# Designing a minibinder for a mycobacterial protein

The target is the DNA protection during starvation protein of Mycolicibacterium smegmatis.

Target sequence: MTSFTIPGLSDKKASDVADLLQKQLSTYNDLHLTLKHVHWNVVGPNFIGVHEMIDPQVELVRGYADEVAERIATLGKSPKGTPGAIIKDRTWDDYSVERDTVQAHLAALDLVYNGVIEDTRKSIEKLEDLDLVSQDLLIAHAGELEKFQWFVRAHLESAGGQLTHEGQSTEKGAADKARRKSA

Starting binder: QSFAPLPPEESRALYERLRAEALRLRAEVERLRAEGAPPDEELEAELGATKFDYHWIAFFIYVKGSKPERDRVFAEARSL

Predicted starting complex, target first:
Amino acid sequence: MTSFTIPGLSDKKASDVADLLQKQLSTYNDLHLTLKHVHWNVVGPNFIGVHEMIDPQVELVRGYADEVAERIATLGKSPKGTPGAIIKDRTWDDYSVERDTVQAHLAALDLVYNGVIEDTRKSIEKLEDLDLVSQDLLIAHAGELEKFQWFVRAHLESAGGQLTHEGQSTEKGAADKARRKSA
Amino acid sequence: QSFAPLPPEESRALYERLRAEALRLRAEVERLRAEGAPPDEELEAELGATKFDYHWIAFFIYVKGSKPERDRVFAEARSL
């Protein structure tokens, strides 16, 4: 089936752009579910503050997902928003921290944001030669995601925490180390 | 410790109060250090707790603000 593309963007480039954006959509869908999982599972001192911080992030990330999906549709492609698409597109480990402290979840979330931001920046670079309109969209998202991560790190520092997850490559490992240091 | 939604005026007042308190606590910590006093653990804990609450209300205001307000709030939060 022949799809319609945007004037000035070849069929090949539109397909390549949609493939990059589909990975971004799956990333955002995974991220807002992970944030909600943290919201349900954080306990202990200061949990109320973290609990309330997460919901605005969930809403904003859901908005980013919607913007990416609409861009895919504008390119004449079908955005995939099902759980199966998330699992298929995921290149990172599933979030593994369960009921745990503020410090544990914030340290794990910092690693989540590292991965999301790194992948987003790689897509931004690839879009330079493909579609500047899609690149501009992801640049705006990256700026906000970096500020979200800054607030996560600010809360870690304010709670007497350290960036104790350095040298850790898993959310559970970072959470375990942060919990020991802050106890 | 609930930061349940407040009317915008109450959120801004809380923001300003927590920021002013954090700045005063930081200034006192810095003064004691300059005088060579030993660290005051209770004061530093109070500063940390106040900054935690301040950064929380700052983020809450940040997500609801216009572009100029978000830029201002982010810059102010980074200064603490």
């Amino acid at each position: 089936m022949t799809s319609f593309t945007i004037p000035g963007l070849s069929d090949k480039k539109a397909s390549d752009v949609a493939d990059l954006l589909q990975k971004q959509l799956s990333t955002y869908n995974d991220l807002h579910l992970t944030l909600k999982h943290v919201h349900w599972n954080v306990v202990g001192p200061n949990f109320i503050g973290v609990h309330e911080m997460i919901d605005p992030q969930v809403e904003l990330v859901r908005g980013y997902a919607d913007e990416v999906a609409e861009r895919i549709a504008t390119l004449g492609k079908s955005p995939k928003g099902t759980p199966g698409a998330i699992i298929k597109d995921r290149t990172w480990d599933d979030y593994s921290v369960e009921r745990d402290t503020v410090q544990a979840h914030l340290a794990a979330l910092d690693l989540v944001y590292n991965g999301v931001i790194e992948d987003t920046r790689k897509s931004i670079e690839k879009l330079e030669d493909l579609d500047l309109v899609s690149q501009d969209l992801l640049i705006a998202h990256a700026g906000e995601l970096e500020k979200f991560q800054w607030f996560v790190r600010a809360h870690l520092e304010s709670a007497g925490g350290q960036l104790t997850h350095e040298g850790q490559s898993t959310e559970k490992g970072a959470a375990d180390k942060a919990r020991r240091k802050s106890a | 410790q609930s930061f349940a939604p407040l009317p915008p005026e109450e959120s801004r007042a809380l923001y300003e109060r927590l920021r002013a308190e954090a700045l005063r606590l930081r200034a006192e910590v810095e003064r004691l250090r300059a005088e060579g006093a030993p660290p005051d653990e209770e004061l530093e804990a109070e500063l940390g707790a106040t900054k935690f609450d301040y950064h929380w209300i700052a983020f809450f205001i940040y997500v609801k603000g216009s572009k100029p307000e978000r830029d201002r709030v982010f810059a102010e939060a980074r200064s603490l």

All structures and binding outcomes here are computed rather than measured, with a model scoring each design's interface.

## 1. F60I/F74E

Problem: What happens when F60I/F74E replaces two of the binder's aromatic rings?

Solution: The mutant scores about level with the starting design, which is kept. Originally, binder Phe60 rests against target Pro56, and binder Phe74 against the target's Lys147, Trp150 and Phe151. The mutant cannot be placed reliably, so its contacts offer no explanation.

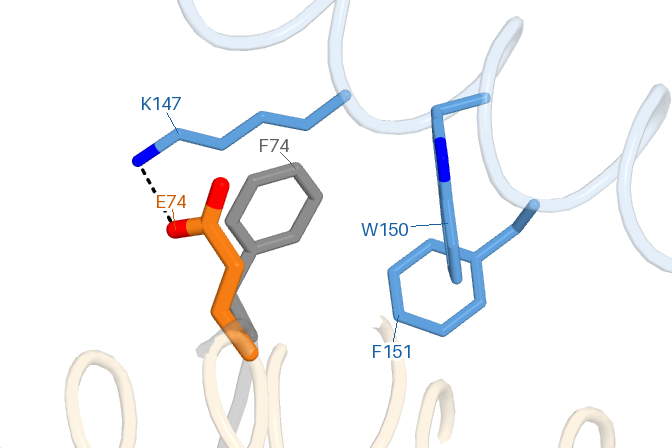
F74E beside target Lys147, Trp150 and Phe151, with the old side chain in gray, the new one in orange and target residues in blue. Only one of the repeated predictions is pictured each time, with dashes for its possible hydrogen bonds; the description keeps to bonds found in a majority of the models.

## 2. W56E

Problem: How does W56E, an acidic substitution in the binder's second helix, fare?

Solution: The score hardly moves, and Trp56 stays. This tryptophan lies against target Gly49 and Glu52, hydrogen bonding to the Gly49 backbone. Glutamate only grazes target Asn46 and His155, but the binder shifts and its N-terminus meets target Ile48, Gly49 and Glu52, perhaps compensating.

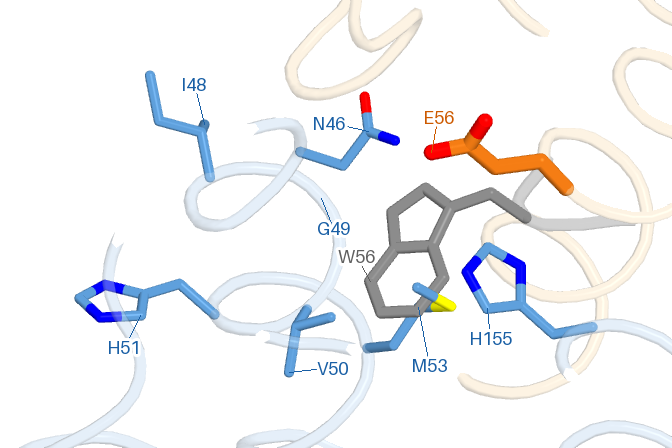
W56E with target Asn46, Ile48, Gly49 and His155.

## 3. H55T

Problem: Does trading a ring for a short side chain, H55T, matter?

Solution: By the score it makes little difference, so the starting design stands. Binder His55 touches the target's Trp150, Ala154 and His155 and hydrogen bonds to its Ser158. Where threonine would sit is uncertain, leaving the tie unexplained.

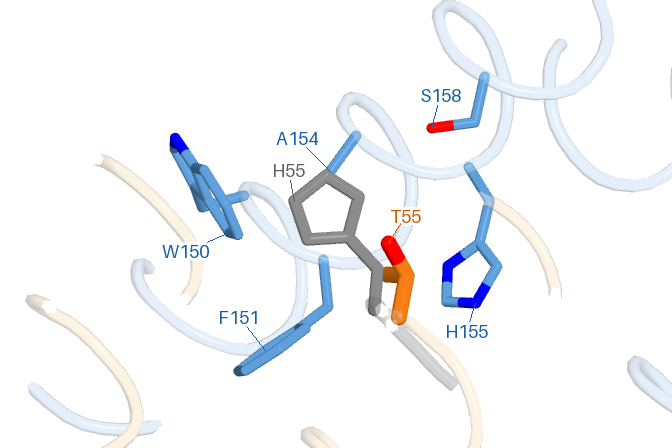
H55T near target Trp150, Ala154, His155 and Ser158.

## 4. A77F

Problem: What does A77F do in the binder's third helix?

Solution: This mutant is inferior by the score and is dropped. Binder Ala77 tucks its methyl group against target Trp150 and Phe151. A phenyl ring may not fit there, though no reliable arrangement emerges to confirm crowding.

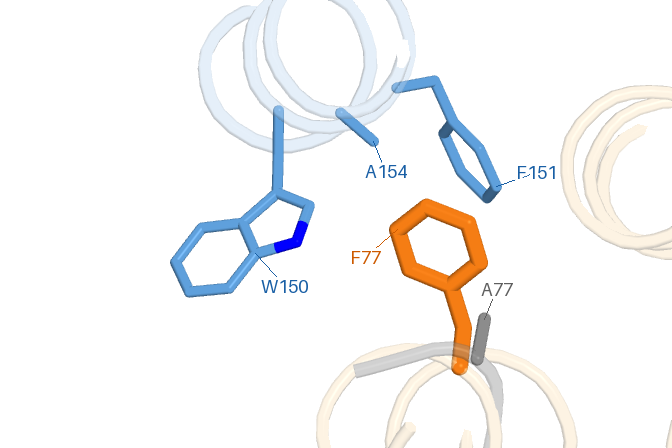
A77F facing target Trp150, Phe151 and Ala154.

## 5. H55Y/F59W

Problem: How does the interface respond to the larger rings of H55Y/F59W?

Solution: The pair is superior by the score and becomes the best design so far. Binder Tyr55 still meets target Trp150, Ala154 and His155, without the hydrogen bond to Ser158. Binder Trp59 keeps target Met53 and Phe151, exchanging Gln57 and Phe148 for Val152 and His155. Nearby, binder Trp56 now reaches target Val102 and Leu106. Broader rings may cover this largely nonpolar surface more fully, but neither substitution can be credited alone.

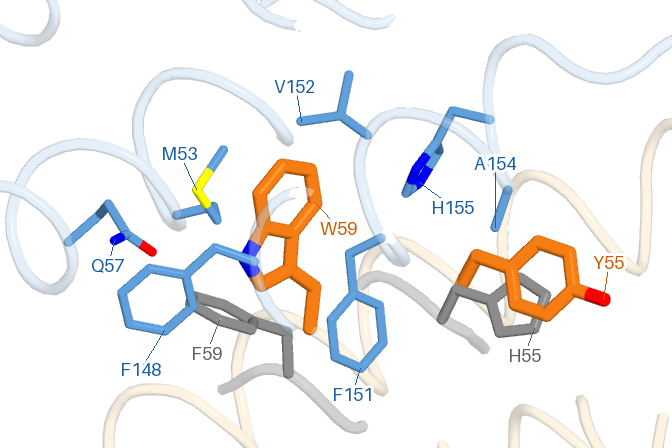
H55Y/F59W among target Met53, Phe151, Val152, Ala154 and His155.

## 6. F52I/F74M

Problem: What follows when F52I/F74M swaps rings for other hydrophobic side chains?

Solution: The result is inferior by the score, so both phenylalanines remain. Binder Phe52 contacts target Asn46 and His155, whereas isoleucine only skims His155. Binder Met74 preserves the contacts with target Lys147, Trp150 and Phe151. That makes position 52 the likelier cause, although it is not isolated.

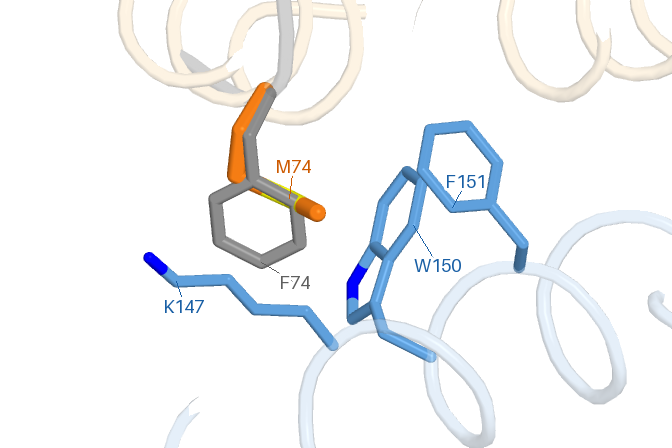
F74M against target Lys147, Trp150 and Phe151.

## 7. F3S/W56K

Problem: How do the polar substitutions F3S/W56K compare?

Solution: They roughly tie with the best design so far and are set aside. Binder Ser3 loses the hold phenylalanine had on target Phe47, Ile48 and His51. In a shifted pose, binder Lys56 gives up target Val50, Met53, Val102 and Leu106 but forms a salt bridge with Glu52. The charge pair may offset the lost nonpolar contact.

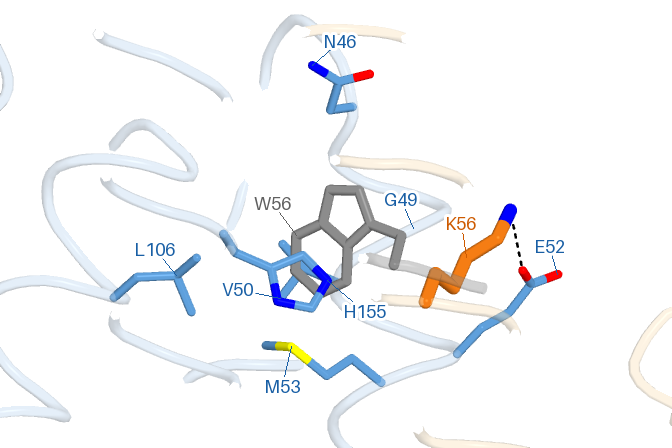
W56K with target Gly49, Glu52, Met53 and His155.

## 8. F60L

Problem: What changes with the smaller hydrophobic side chain of F60L?

Solution: The score is essentially unchanged, and the mutant is not adopted. Leucine leans on target Glu52 just as phenylalanine does, suggesting that this contact needs no aromatic ring.

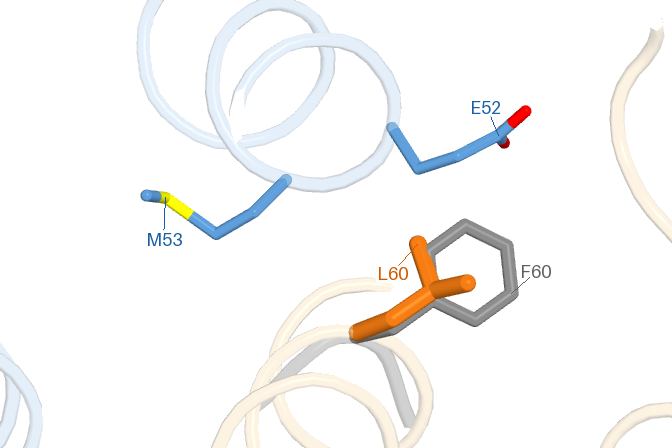
F60L beside target Glu52 and Met53.

## 9. A49S/F60L

Problem: What if that leucine comes with a serine, as A49S/F60L?

Solution: Superior by the score, this mutant becomes the best design so far. Binder Leu60 touches target Glu52 and Met53, and a backbone hydrogen bond appears between binder Tyr55 and target His155. Since F60L alone is neutral, the serine seems to matter, by itself or with leucine. Yet binder position 49 has no stable target contact before or after, so its effect is presumably indirect.

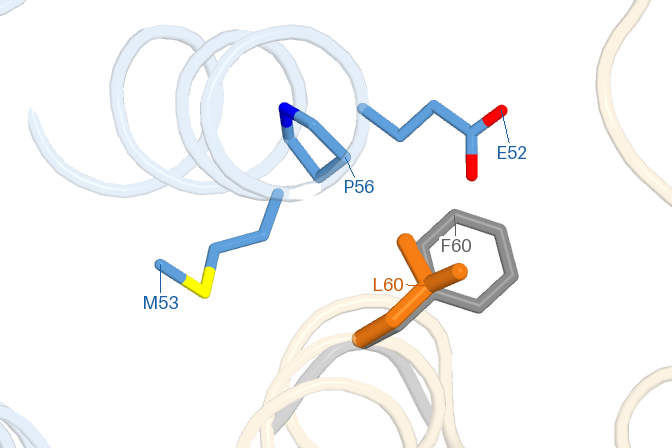
F60L near target Glu52, Met53 and Pro56.

## 10. W59F

Problem: What does returning to phenylalanine with W59F do?

Solution: The two are comparable by the score, and Trp59 is retained. Both rings contact target Met53 and Phe151, with phenylalanine reaching Pro56, Gln57 and Phe148 in place of Val152 and His155. Either aromatic seems to serve, hinting that Tyr55 mattered in mutant 5, though the background has since changed.

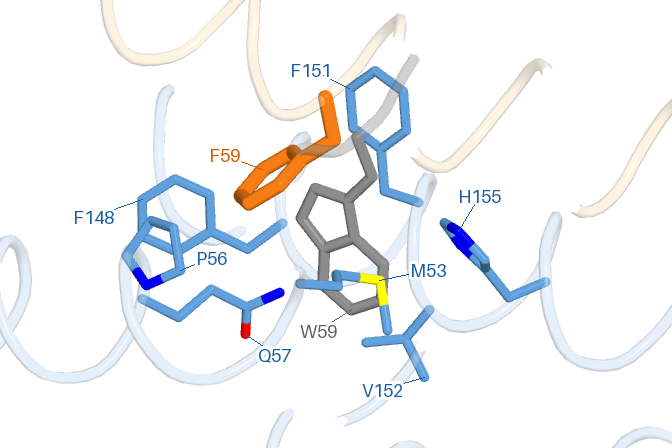
W59F among target Met53, Pro56, Gln57, Phe148 and Phe151.

## 11. R19F/L23E

Problem: Does R19F/L23E, in the binder's first helix, have an effect?

Solution: It is inferior by the score and is discarded. Neither position steadily contacts the target in either design, so direct contacts do not explain this. Elsewhere, binder Trp56 loses target Asn46 and Val50, possibly because the binder's own helices settle differently.

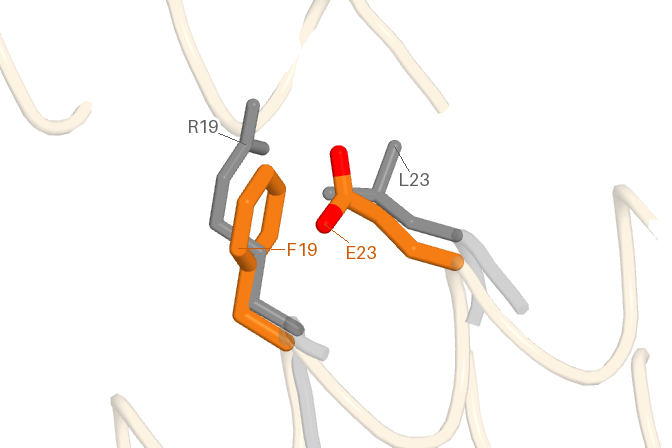
R19F/L23E, with no target residue close enough to draw.

## 12. A77M

Problem: How does a long, flexible side chain fare in A77M?

Solution: By the score it is far inferior, and alanine stays. Binder Ala77 sits against target Trp150 and Phe151, while the methionine mutant has no dependable placement. Together with A77F, this suggests there is little room beside those rings.

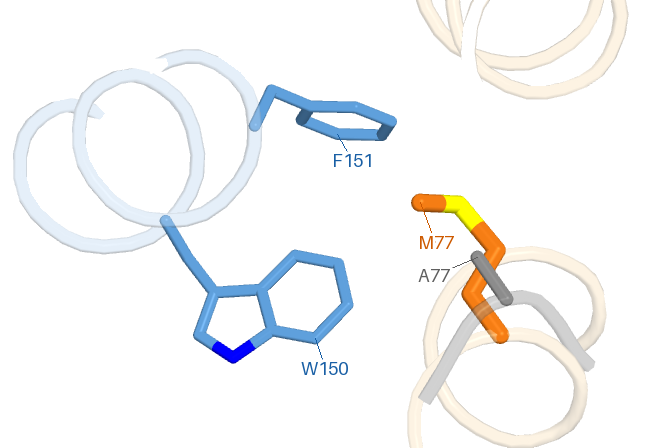
A77M facing target Trp150 and Phe151.

## 13. F52H/A77G

Problem: What comes of F52H/A77G, which introduces a polar ring and removes a methyl group?

Solution: The mutant is far inferior by the score and is rejected. Binder His52 keeps target His155 but trades Asn46 for Ser158. Binder Gly77 loses target Phe151 and scarcely reaches Trp150, and glycine also tends to destabilize helices. Either substitution, or both, could be responsible.

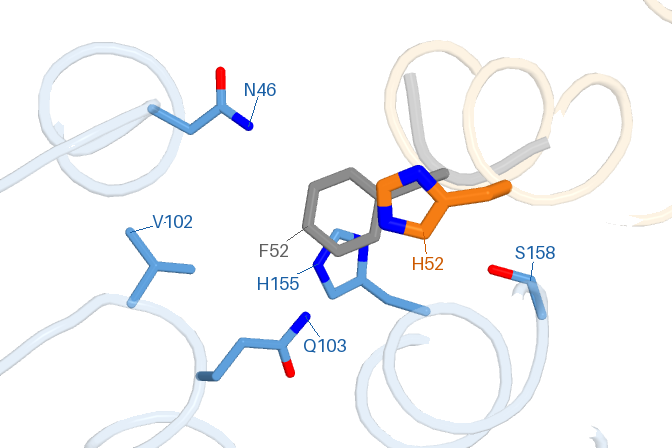
F52H with target Asn46, His155 and Ser158.

## 14. V63F

Problem: What is the effect of adding bulk with V63F?

Solution: It proves inferior by the score, so valine remains. Binder Val63 touches the target's Pro56 and Leu60, and phenylalanine adds its Met53, Gln57 and Phe148. However, the binder shifts, losing the backbone hydrogen bond between its Tyr55 and target His155. Extra local contact may come at the expense of the wider fit.

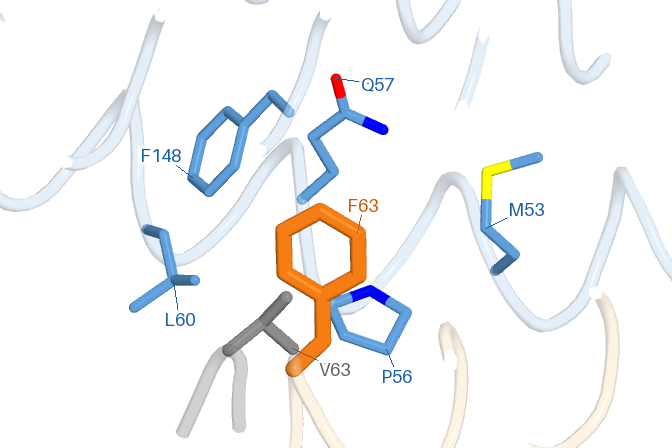
V63F among target Met53, Pro56, Gln57, Leu60 and Phe148.

## 15. W56H

Problem: How does the smaller, more polar ring of W56H compare?

Solution: This mutant is far superior by the score and becomes the best design so far. Binder Trp56 spreads across a target patch including Val50, Met53, Val102 and Leu106. Histidine instead lies against target Ile48, Gly49 and Glu52, hydrogen bonding to Glu52. That glutamate also gains hydrogen bonds from binder Ser2 and the backbone of binder Phe3 and Ala4. Lysine reached it in mutant 7, alongside F3S, without a gain, so the benefit may lie in a compact ring that lets this wider network form.

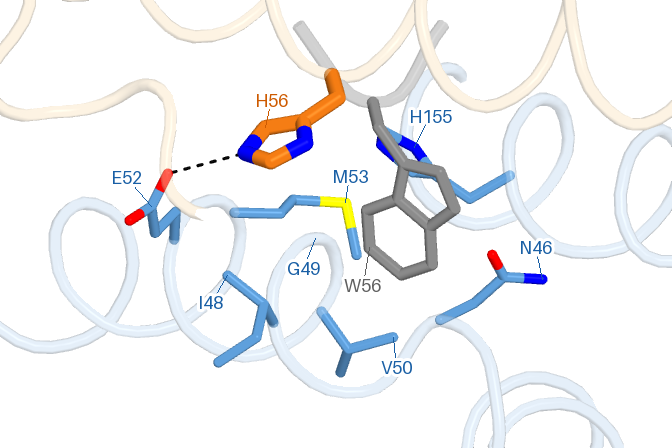
W56H beside target Ile48, Gly49, Glu52 and Met53.

## 16. Q1H/F52W

Problem: What does Q1H/F52W change?

Solution: It is on a par by the score and is not carried forward. Binder residue 1 only brushes target Ile48 either way. Binder Trp52 keeps phenylalanine's contacts with target Asn46, Gly49, His155 and Ala159 and adds Val50, Val102 and Leu106. Phenylalanine apparently covers enough already.

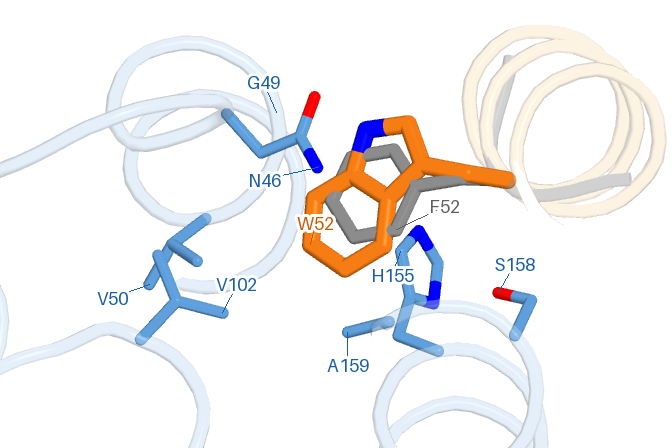
F52W with target Asn46, Val50, Val102, His155 and Ala159.

## What the target wants

The best design overall is mutant 15, which carries A49S/H55Y/W56H/F59W/F60L. It is far superior to the start by the score, and its interface is predicted with confidence.

Final binder: QSFAPLPPEESRALYERLRAEALRLRAEVERLRAEGAPPDEELEAELGSTKFDYYHIAWLIYVKGSKPERDRVFAEARSL

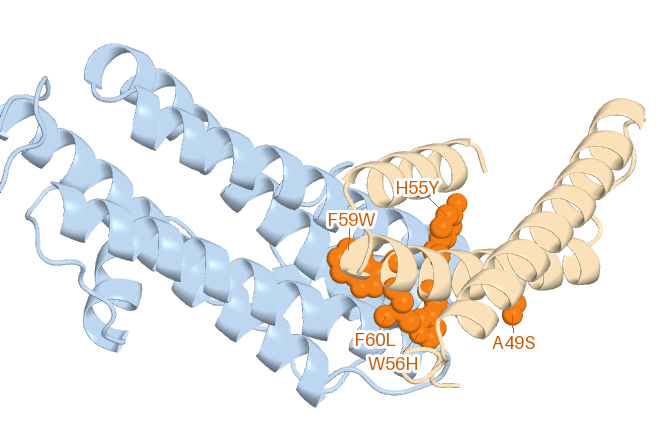
The final complex, with the target in pale blue, the binder in pale orange and side chains that differ from the start as orange spheres.

The predictions favor an aromatic face on the binder's second helix. Phenylalanine or tryptophan at 52 covers target Asn46 and His155, tyrosine at 55 meets target Trp150 and Ala154, and tryptophan or phenylalanine at 59 spans target Met53 and Phe151. The binder's unchanged Tyr62, Phe74 and Arg78 complete the cover over target Lys147, Trp150 and Phe151.

Target Glu52 is the polar anchor, and predicted binding is best with binder histidine at 56 and the N-terminal loop hydrogen bonding to it. Binder Leu60 adjoins this site and is favored in combination with Ser49.

The predictions also favor keeping binder Ala77 and Val63. They argue against extra bulk at either position, and against the tested pairs that put isoleucine or histidine at 52 or alter Arg19 and Leu23. Touching more of this target does not by itself improve predicted binding.